Scientist: How does a small binder cover exposed hydrophobic side chains when charged ones lie all around them? That is the problem on this largely helical face of a cyanobacterial late competence development ComFB family protein.

The target sequence is: MSHGLINLTLPTVIQEIEDVLEEYPHHPYHVAFSIHELRQKLIAHVLSHIPNHYTVEGVQESTSNLKNRRRTSVLAERLNTEMIIRAGILHILRENADWLSHNLPKL

The starting minibinder is: SAEERAAVEEVLRNPDIDLSGGAWIGIPPDSPLARLRRRRAREPMHQTVDALREDGYDTLADIFQERLDEIEAQ

Here is the predicted structure of the unmutated complex.
């Protein structure tokens, strides 16, 4: 209860960002989002755009809460989150392009 | 979309796919959903190159374009 109360949505978003990034090439995408400030901006972007479902009901129990919901709802939420993450990747890269022009290593 | 709905229904019909965790577990890499996800990652890569070039970041756009060209040549 206490330790995970606020952050159950956050660990889920972090994992889903990692899952989506696996479909992108390591350079330049993973390299860009290994930069702490850019990763934090992406996480914040995603959190501000996902539905508030997780926080309204308090701490979401991972396994037992998923068993209490239809598989359709779980999958729909994950696909929506992935769409938001992909849009967020574009947004953060575009917003930070000047910095990246000076700081992203070329291979 | 109809393609997305069909891919979702395929996953829902497969009881071996475990949706109970925070990460996707058991989605077959050759499934319609997995193929759709990989294709959907490709479209934003094109959009990223286009946006960077539109905003005047040609050198950065070239870096992103080079990797995209390599992937599409496979």
């Amino acid at each position: 209860m206490s330790h995970g109360l606020i952050n159950l949505t956050l660990p889920t978003v972090i994992q889903e960002i990692e899952d989506v990034l696996e479909e992108y090439p390591h350079h330049p995408y993973h390299v860009a989002f290994s930069i702490h400030e850019l990763r934090q901006k992406l996480i914040a972007h995603v959190l501000s755009h996902i539905p508030n479902h997780y926080t309204v009901e308090g701490v979401q129990e991972s396994t037992s809460n998923l068993k209490n919901r239809r598989r359709t709802s779980v999958l729909a939420e994950r696909l929506n989150t992935e769409m938001i993450i992909r849009a967020g990747i574009l947004h953060i890269l575009r917003e930070n392009a000047d910095w990246l022009s000076h700081n992203l290593p070329k291979l | 979309s109809a393609e997305e709905r069909a891919a979702v229904e395929e996953v829902l019909r497969n009881p071996d796919i475990d949706l109970s965790g925070g990460a996707w577990i058991g989605i077959p890499p050759d499934s319609p959903l997995a193929r759709l996800r990989r294709r959907r990652a490709r479209e934003p890569m094109h959009q990223t190159v286009d946006a960077l070039r539109e905003d005047g970041y040609d050198t950065l756009a070239d870096i992103f374009q080079e990797r995209l060209d390599e992937i599409e040549a496979q």

Colleague: It needs to bury nonpolar surface while leaving charges paired or in water. Every structure and binding effect here is a computational prediction, with no experiment behind it.

Scientist: Comparing each mutant with the parent sequence, the best design so far, what does p.Ser20Thr/p.Trp24Ala do in the binder's first loop?

Colleague: It scores about level. Position 20 has no steady partner either way. Binder Trp24 lies against target Leu75, Arg78, Leu79 and Glu82, and alanine gives up nearly all that packing.

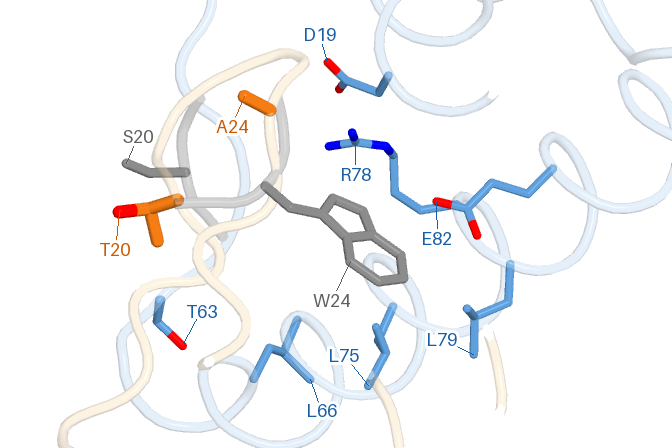
Mutant p.Ser20Thr/p.Trp24Ala, with old side chains gray, new ones orange, and target residues including Leu75, Arg78 and Leu79 blue. Throughout, dashed lines are the polar contacts of just the one model drawn; the text follows the consensus of the predictions, so the two can differ.

Scientist: And p.Ile17Val/p.Trp24Arg, in the same loop?

Colleague: The predicted effect is neutral. Valine keeps the backbone hydrogen bond to target Arg71, while arginine trades the ring's packing for a salt bridge to target Asp19.

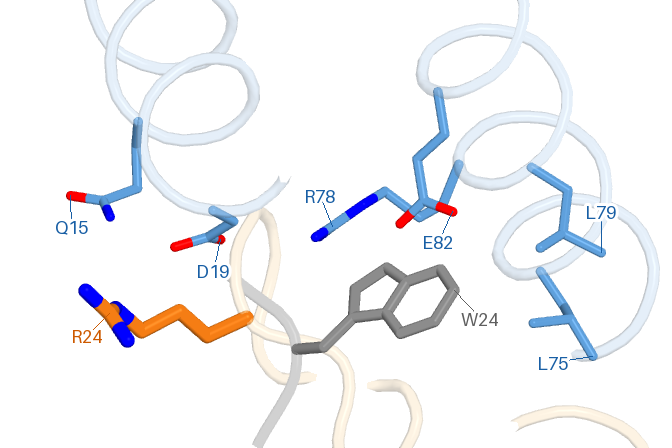
Mutation p.Trp24Arg with target Asp19, Arg78 and Glu82.

Scientist: What about p.Asp50Arg in helix 2?

Colleague: It scores much like the parent sequence. Neither side chain steadily touches the target, which probably explains why reversing the charge is tolerated.

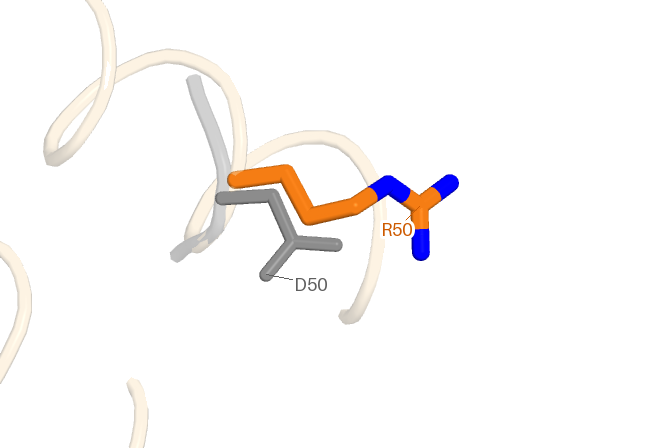
Mutation p.Asp50Arg, with no target residue near enough to draw.

Scientist: Next door, p.Ala51Leu?

Colleague: The modelled interface holds steady. Leucine keeps alanine's contact with target Arg94 and reaches target Leu90, but binder Glu54 loses its salt bridge to that arginine, perhaps cancelling any gain.

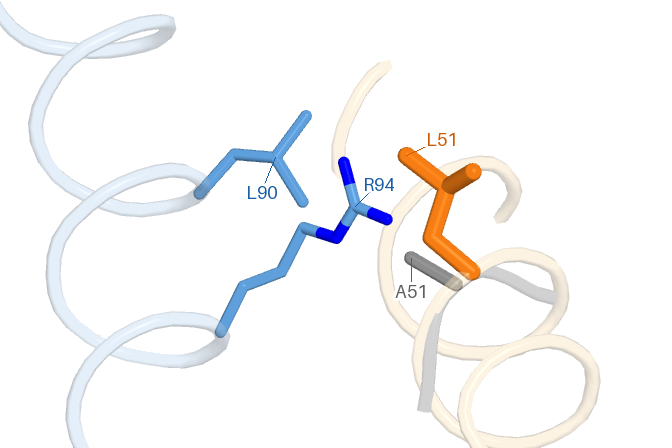
Mutation p.Ala51Leu beside target Leu90 and Arg94.

Scientist: How does p.Ala51Asp/p.Phe64Val fare, across helices 2 and 3?

Colleague: It is predicted to bind more weakly. Aspartate adds a salt bridge to target Arg94, but where phenylalanine spans target Pro28, Tyr29 and Leu93, valine reaches only Tyr29. Lost hydrophobic coverage is a plausible cause, though neither mutation appears alone.

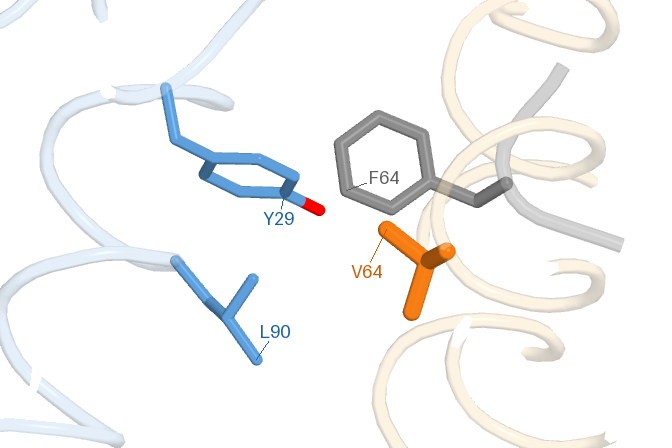
Mutation p.Phe64Val near target Tyr29 and Leu90, with the old binder overlaid on the new pose.

Scientist: Back in the loop, p.Trp24Pro?

Colleague: Predicted binding is essentially unchanged. Proline rests on target Asp19 instead of tryptophan's patch, and binder Ile25 picks up target Arg78. The large ring seems dispensable.

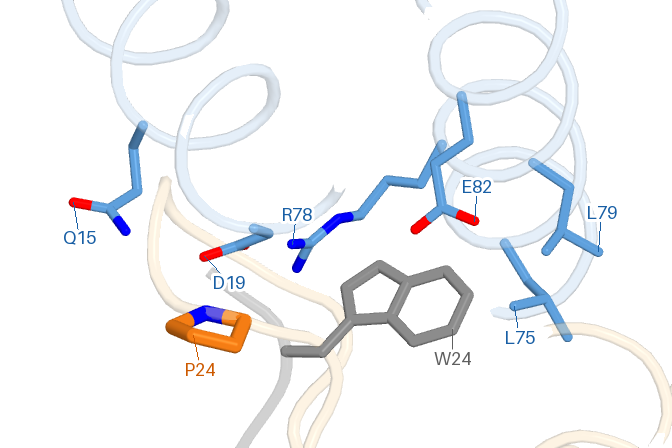
Mutation p.Trp24Pro with target Asp19, Leu75 and Arg78.

Scientist: And p.Ser20Thr by itself?

Colleague: The predicted effect is positive, and this becomes the parent sequence. Serine has no steady contact and threonine only grazes target Arg78, while nearby packing is both gained and lost. The contacts don't explain the gain; threonine's branched side chain might restrict the loop.

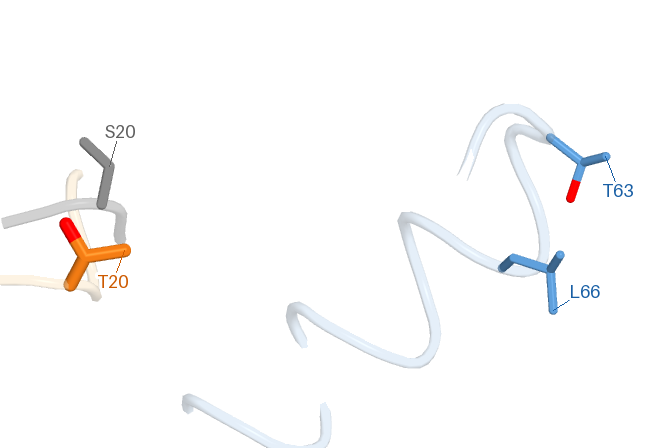
Mutation p.Ser20Thr with target Thr63 and Leu66.

Scientist: What happens on adding p.Trp24Ala/p.Pro44Ala, in the loop and helix 2?

Colleague: The modelled interface improves, so both are kept. Tryptophan's packing and its hydrogen bond to target Glu82 disappear, while binder Ala44 touches target Arg86 as proline does. Binder Val8, Leu12 and Leu33 gain packing. Alanine suits a helix better than proline, which may help, but that mutation is not isolated.

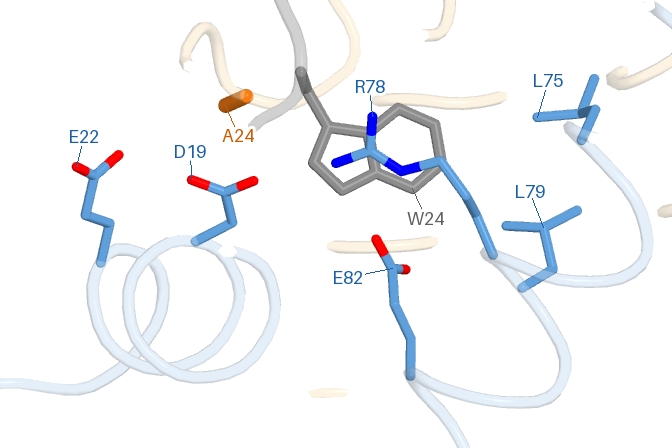
Mutation p.Trp24Ala with target Asp19, Glu22, Leu79 and Glu82.

Scientist: What of p.Glu54Tyr/p.Arg67Ser, in helices 2 and 3?

Colleague: It ties with the parent sequence. Either residue at 54 merely brushes target Arg94. Serine keeps target Pro25 and loses Pro28, but a hydrogen bond to the target's His27 backbone may compensate.

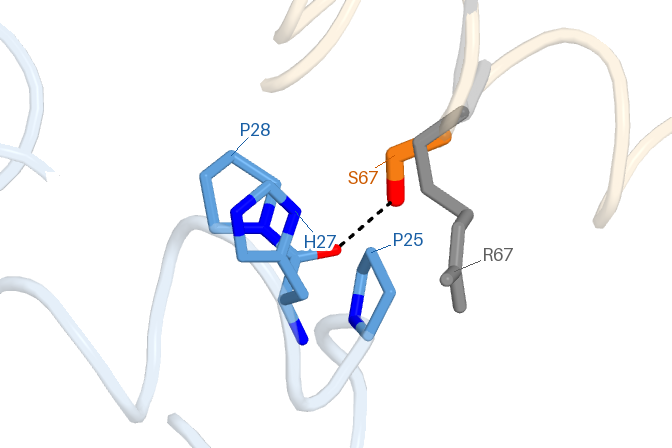
Mutation p.Arg67Ser beside target Pro25, His27 and Pro28.

Scientist: And p.Leu12Glu/p.Pro15Trp, in helix 1 and the following loop?

Colleague: There is no clear predicted effect. Leucine contacts target Arg71, Thr72 and Leu75; glutamate keeps only Thr72, adding hydrogen bonds that may offset those lost to Arg71. Proline hardly reaches the target, and tryptophan finds no steady partner.

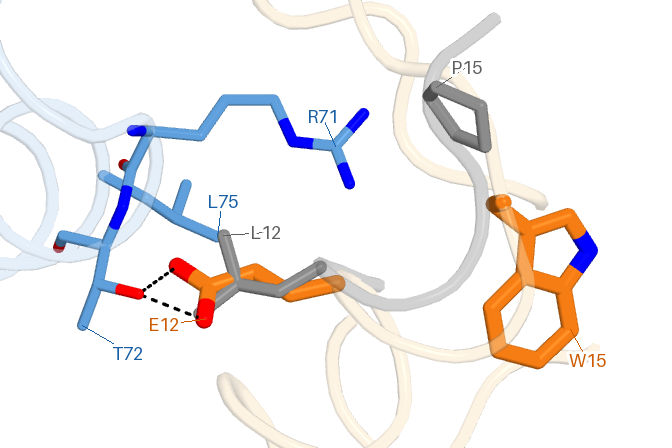
Mutant p.Leu12Glu/p.Pro15Trp with target Arg71, Thr72 and Leu75.

Scientist: How about p.Ile17Tyr/p.Met45Trp, in the loop and helix 2?

Colleague: It scores far below the parent sequence. Tyrosine preserves the backbone bond to target Arg71. Flexible methionine fits against target Tyr24, Pro25 and Tyr29, whereas tryptophan loses Tyr24. The rigid ring may fit poorly, but the contacts hardly explain so large a drop, and either mutation could be responsible.

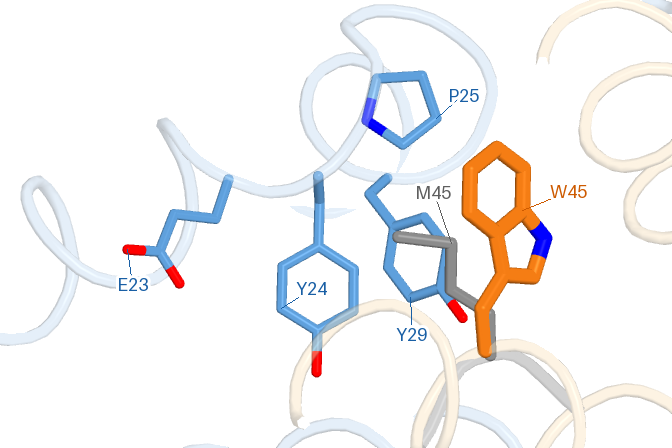
Mutation p.Met45Trp with target Tyr24, Pro25 and Tyr29.

Scientist: What does p.Ala44Phe/p.Arg67Gln do in helices 2 and 3?

Colleague: It is predicted to destabilize the complex. Position 44 still meets target Arg86, and 67 still meets target Pro25 and Pro28, so the contacts leave this unexplained.

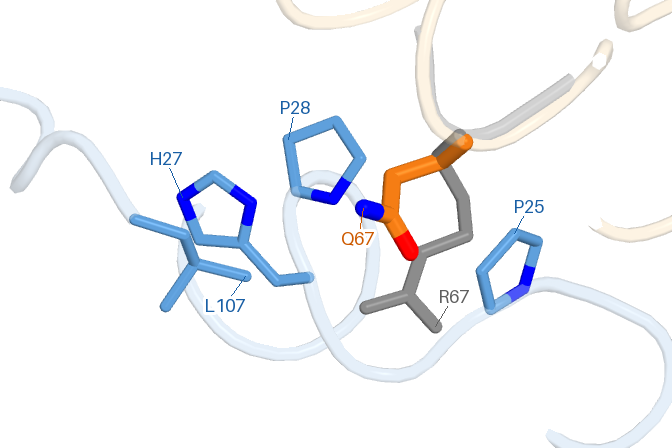
Mutation p.Arg67Gln near target Pro25, His27 and Pro28.

Scientist: And p.Glu54Asn in helix 2?

Colleague: The mutant scores about the same. It loses only a glancing contact with target Arg94, which apparently contributes little.

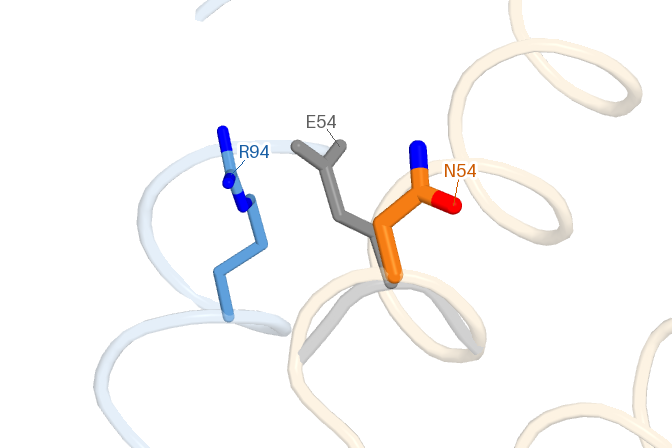
Mutation p.Glu54Asn with target Arg94.

Scientist: What about p.Asp55Gln/p.Leu60Met, in helices 2 and 3?

Colleague: The pair is predicted to bind more tightly and joins the parent sequence. Glutamine replaces a salt bridge to target Arg94 with packing and hydrogen bonds to its side chain and backbone. Methionine keeps leucine's contacts with target Ala97 and Leu100 and adds Ser101. Longer reach may help at either position.

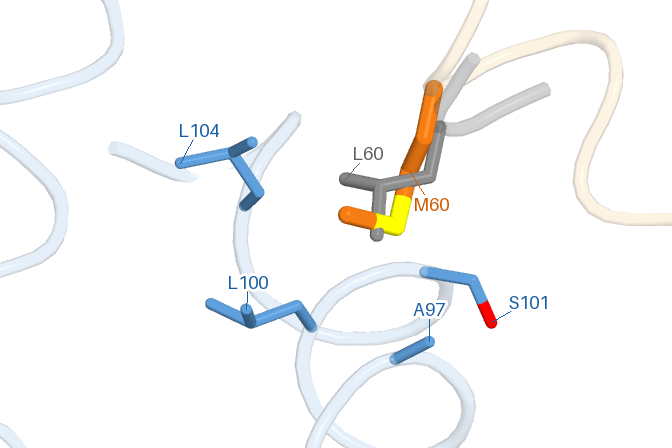
Mutation p.Leu60Met with target Ala97, Leu100, Ser101 and Leu104.

Scientist: How does p.Ala7Gly/p.Arg37Glu fare, in helices 1 and 2?

Colleague: The predicted effect is strongly negative, and the binder cannot be placed reliably. In the parent sequence, Ala7 only skims target Leu75, while Arg37 bridges target Asp19 and Glu82. Glutamate would probably repel those acids, and glycine may also loosen helix 1.

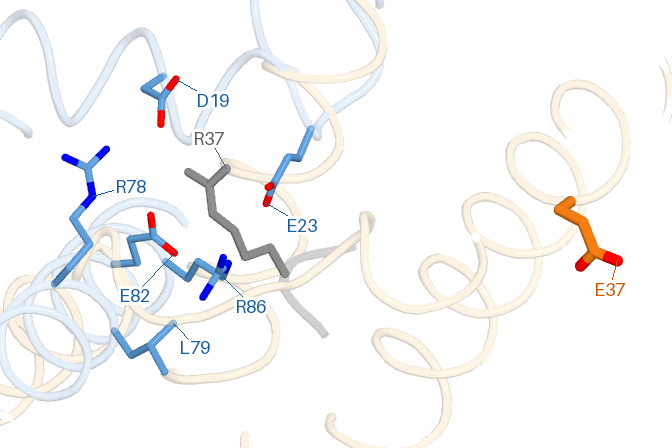
Mutation p.Arg37Glu, overlaid on the earlier design's pose, with target Asp19, Glu23 and Glu82.

Scientist: And p.Leu19Val/p.Met60Val, in the loop and helix 3?

Colleague: The modelled interface deteriorates. Binder residue 19 shifts from target Leu75 and Arg78 to Arg71 and Val74, and residue 60 loses target Ala97. Valine may be too short at either site.

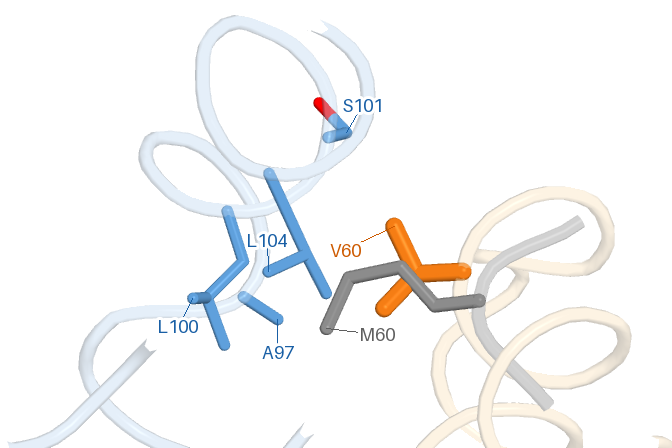
Mutation p.Met60Val with target Ala97, Leu100 and Ser101.

Scientist: What of p.Leu12His/p.Leu19Asp, in helix 1 and the loop?

Colleague: It is predicted to bind far more weakly. Histidine keeps target Asn68 but loses Thr72. Aspartate leaves target Leu75 and Arg78 for a salt bridge with Arg71, and binder Arg37 loses its bridge to target Asp19. The new charge pair may not repay the lost packing, though histidine could share the blame.

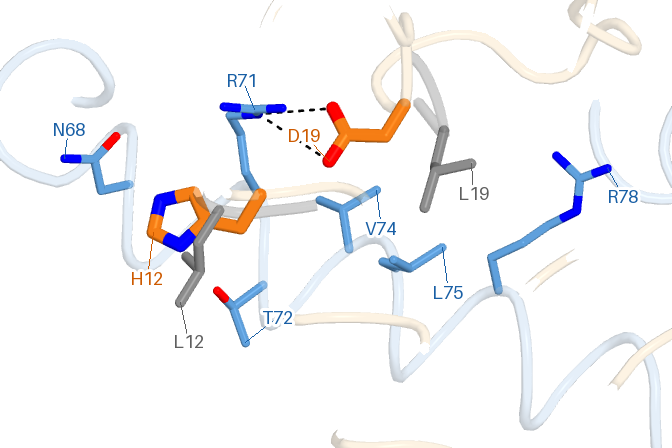
Mutant p.Leu12His/p.Leu19Asp with target Asn68, Arg71, Thr72, Leu75 and Arg78.

Scientist: Which design comes out best overall?

Colleague: The one carrying p.Ser20Thr/p.Trp24Ala/p.Pro44Ala/p.Asp55Gln/p.Leu60Met, which scores far above the start and has a confidently predicted interface.

Its sequence is: SAEERAAVEEVLRNPDIDLTGGAAIGIPPDSPLARLRRRRAREAMHQTVDALREQGYDTMADIFQERLDEIEAQ

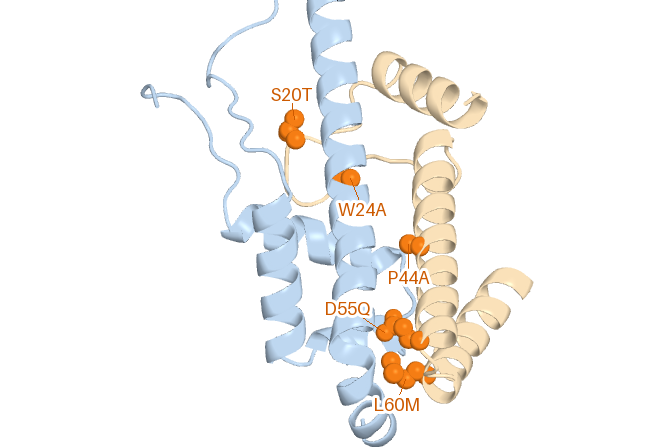
The final complex, with the target pale blue, the binder pale orange, and side chains that differ from the start as orange spheres.

Scientist: So what does this target want from a binder?

Colleague: The predictions favor hydrophobic anchors spread along the site: binder Leu19 against target Leu75, Met45 and Phe64 around target Tyr29, and Met60 against target Ala97 and Leu100. Among the charges, they favor arginine at 37 facing target Asp19 and Glu82, and glutamine at 55 bonding to target Arg94. Threonine at 20 helps, in a loop whose backbone bonds to target Arg71 and Arg78, and alanine appears to suit 44. Binder positions 24, 50 and 54 tolerate change.

They disfavor an acid at 37, shorter side chains at 19, 60 or 64, and bulky rings at 44 or 45. Those warnings, like the preferences at 44, 55 and 60, come from paired mutations, so each remains an inference.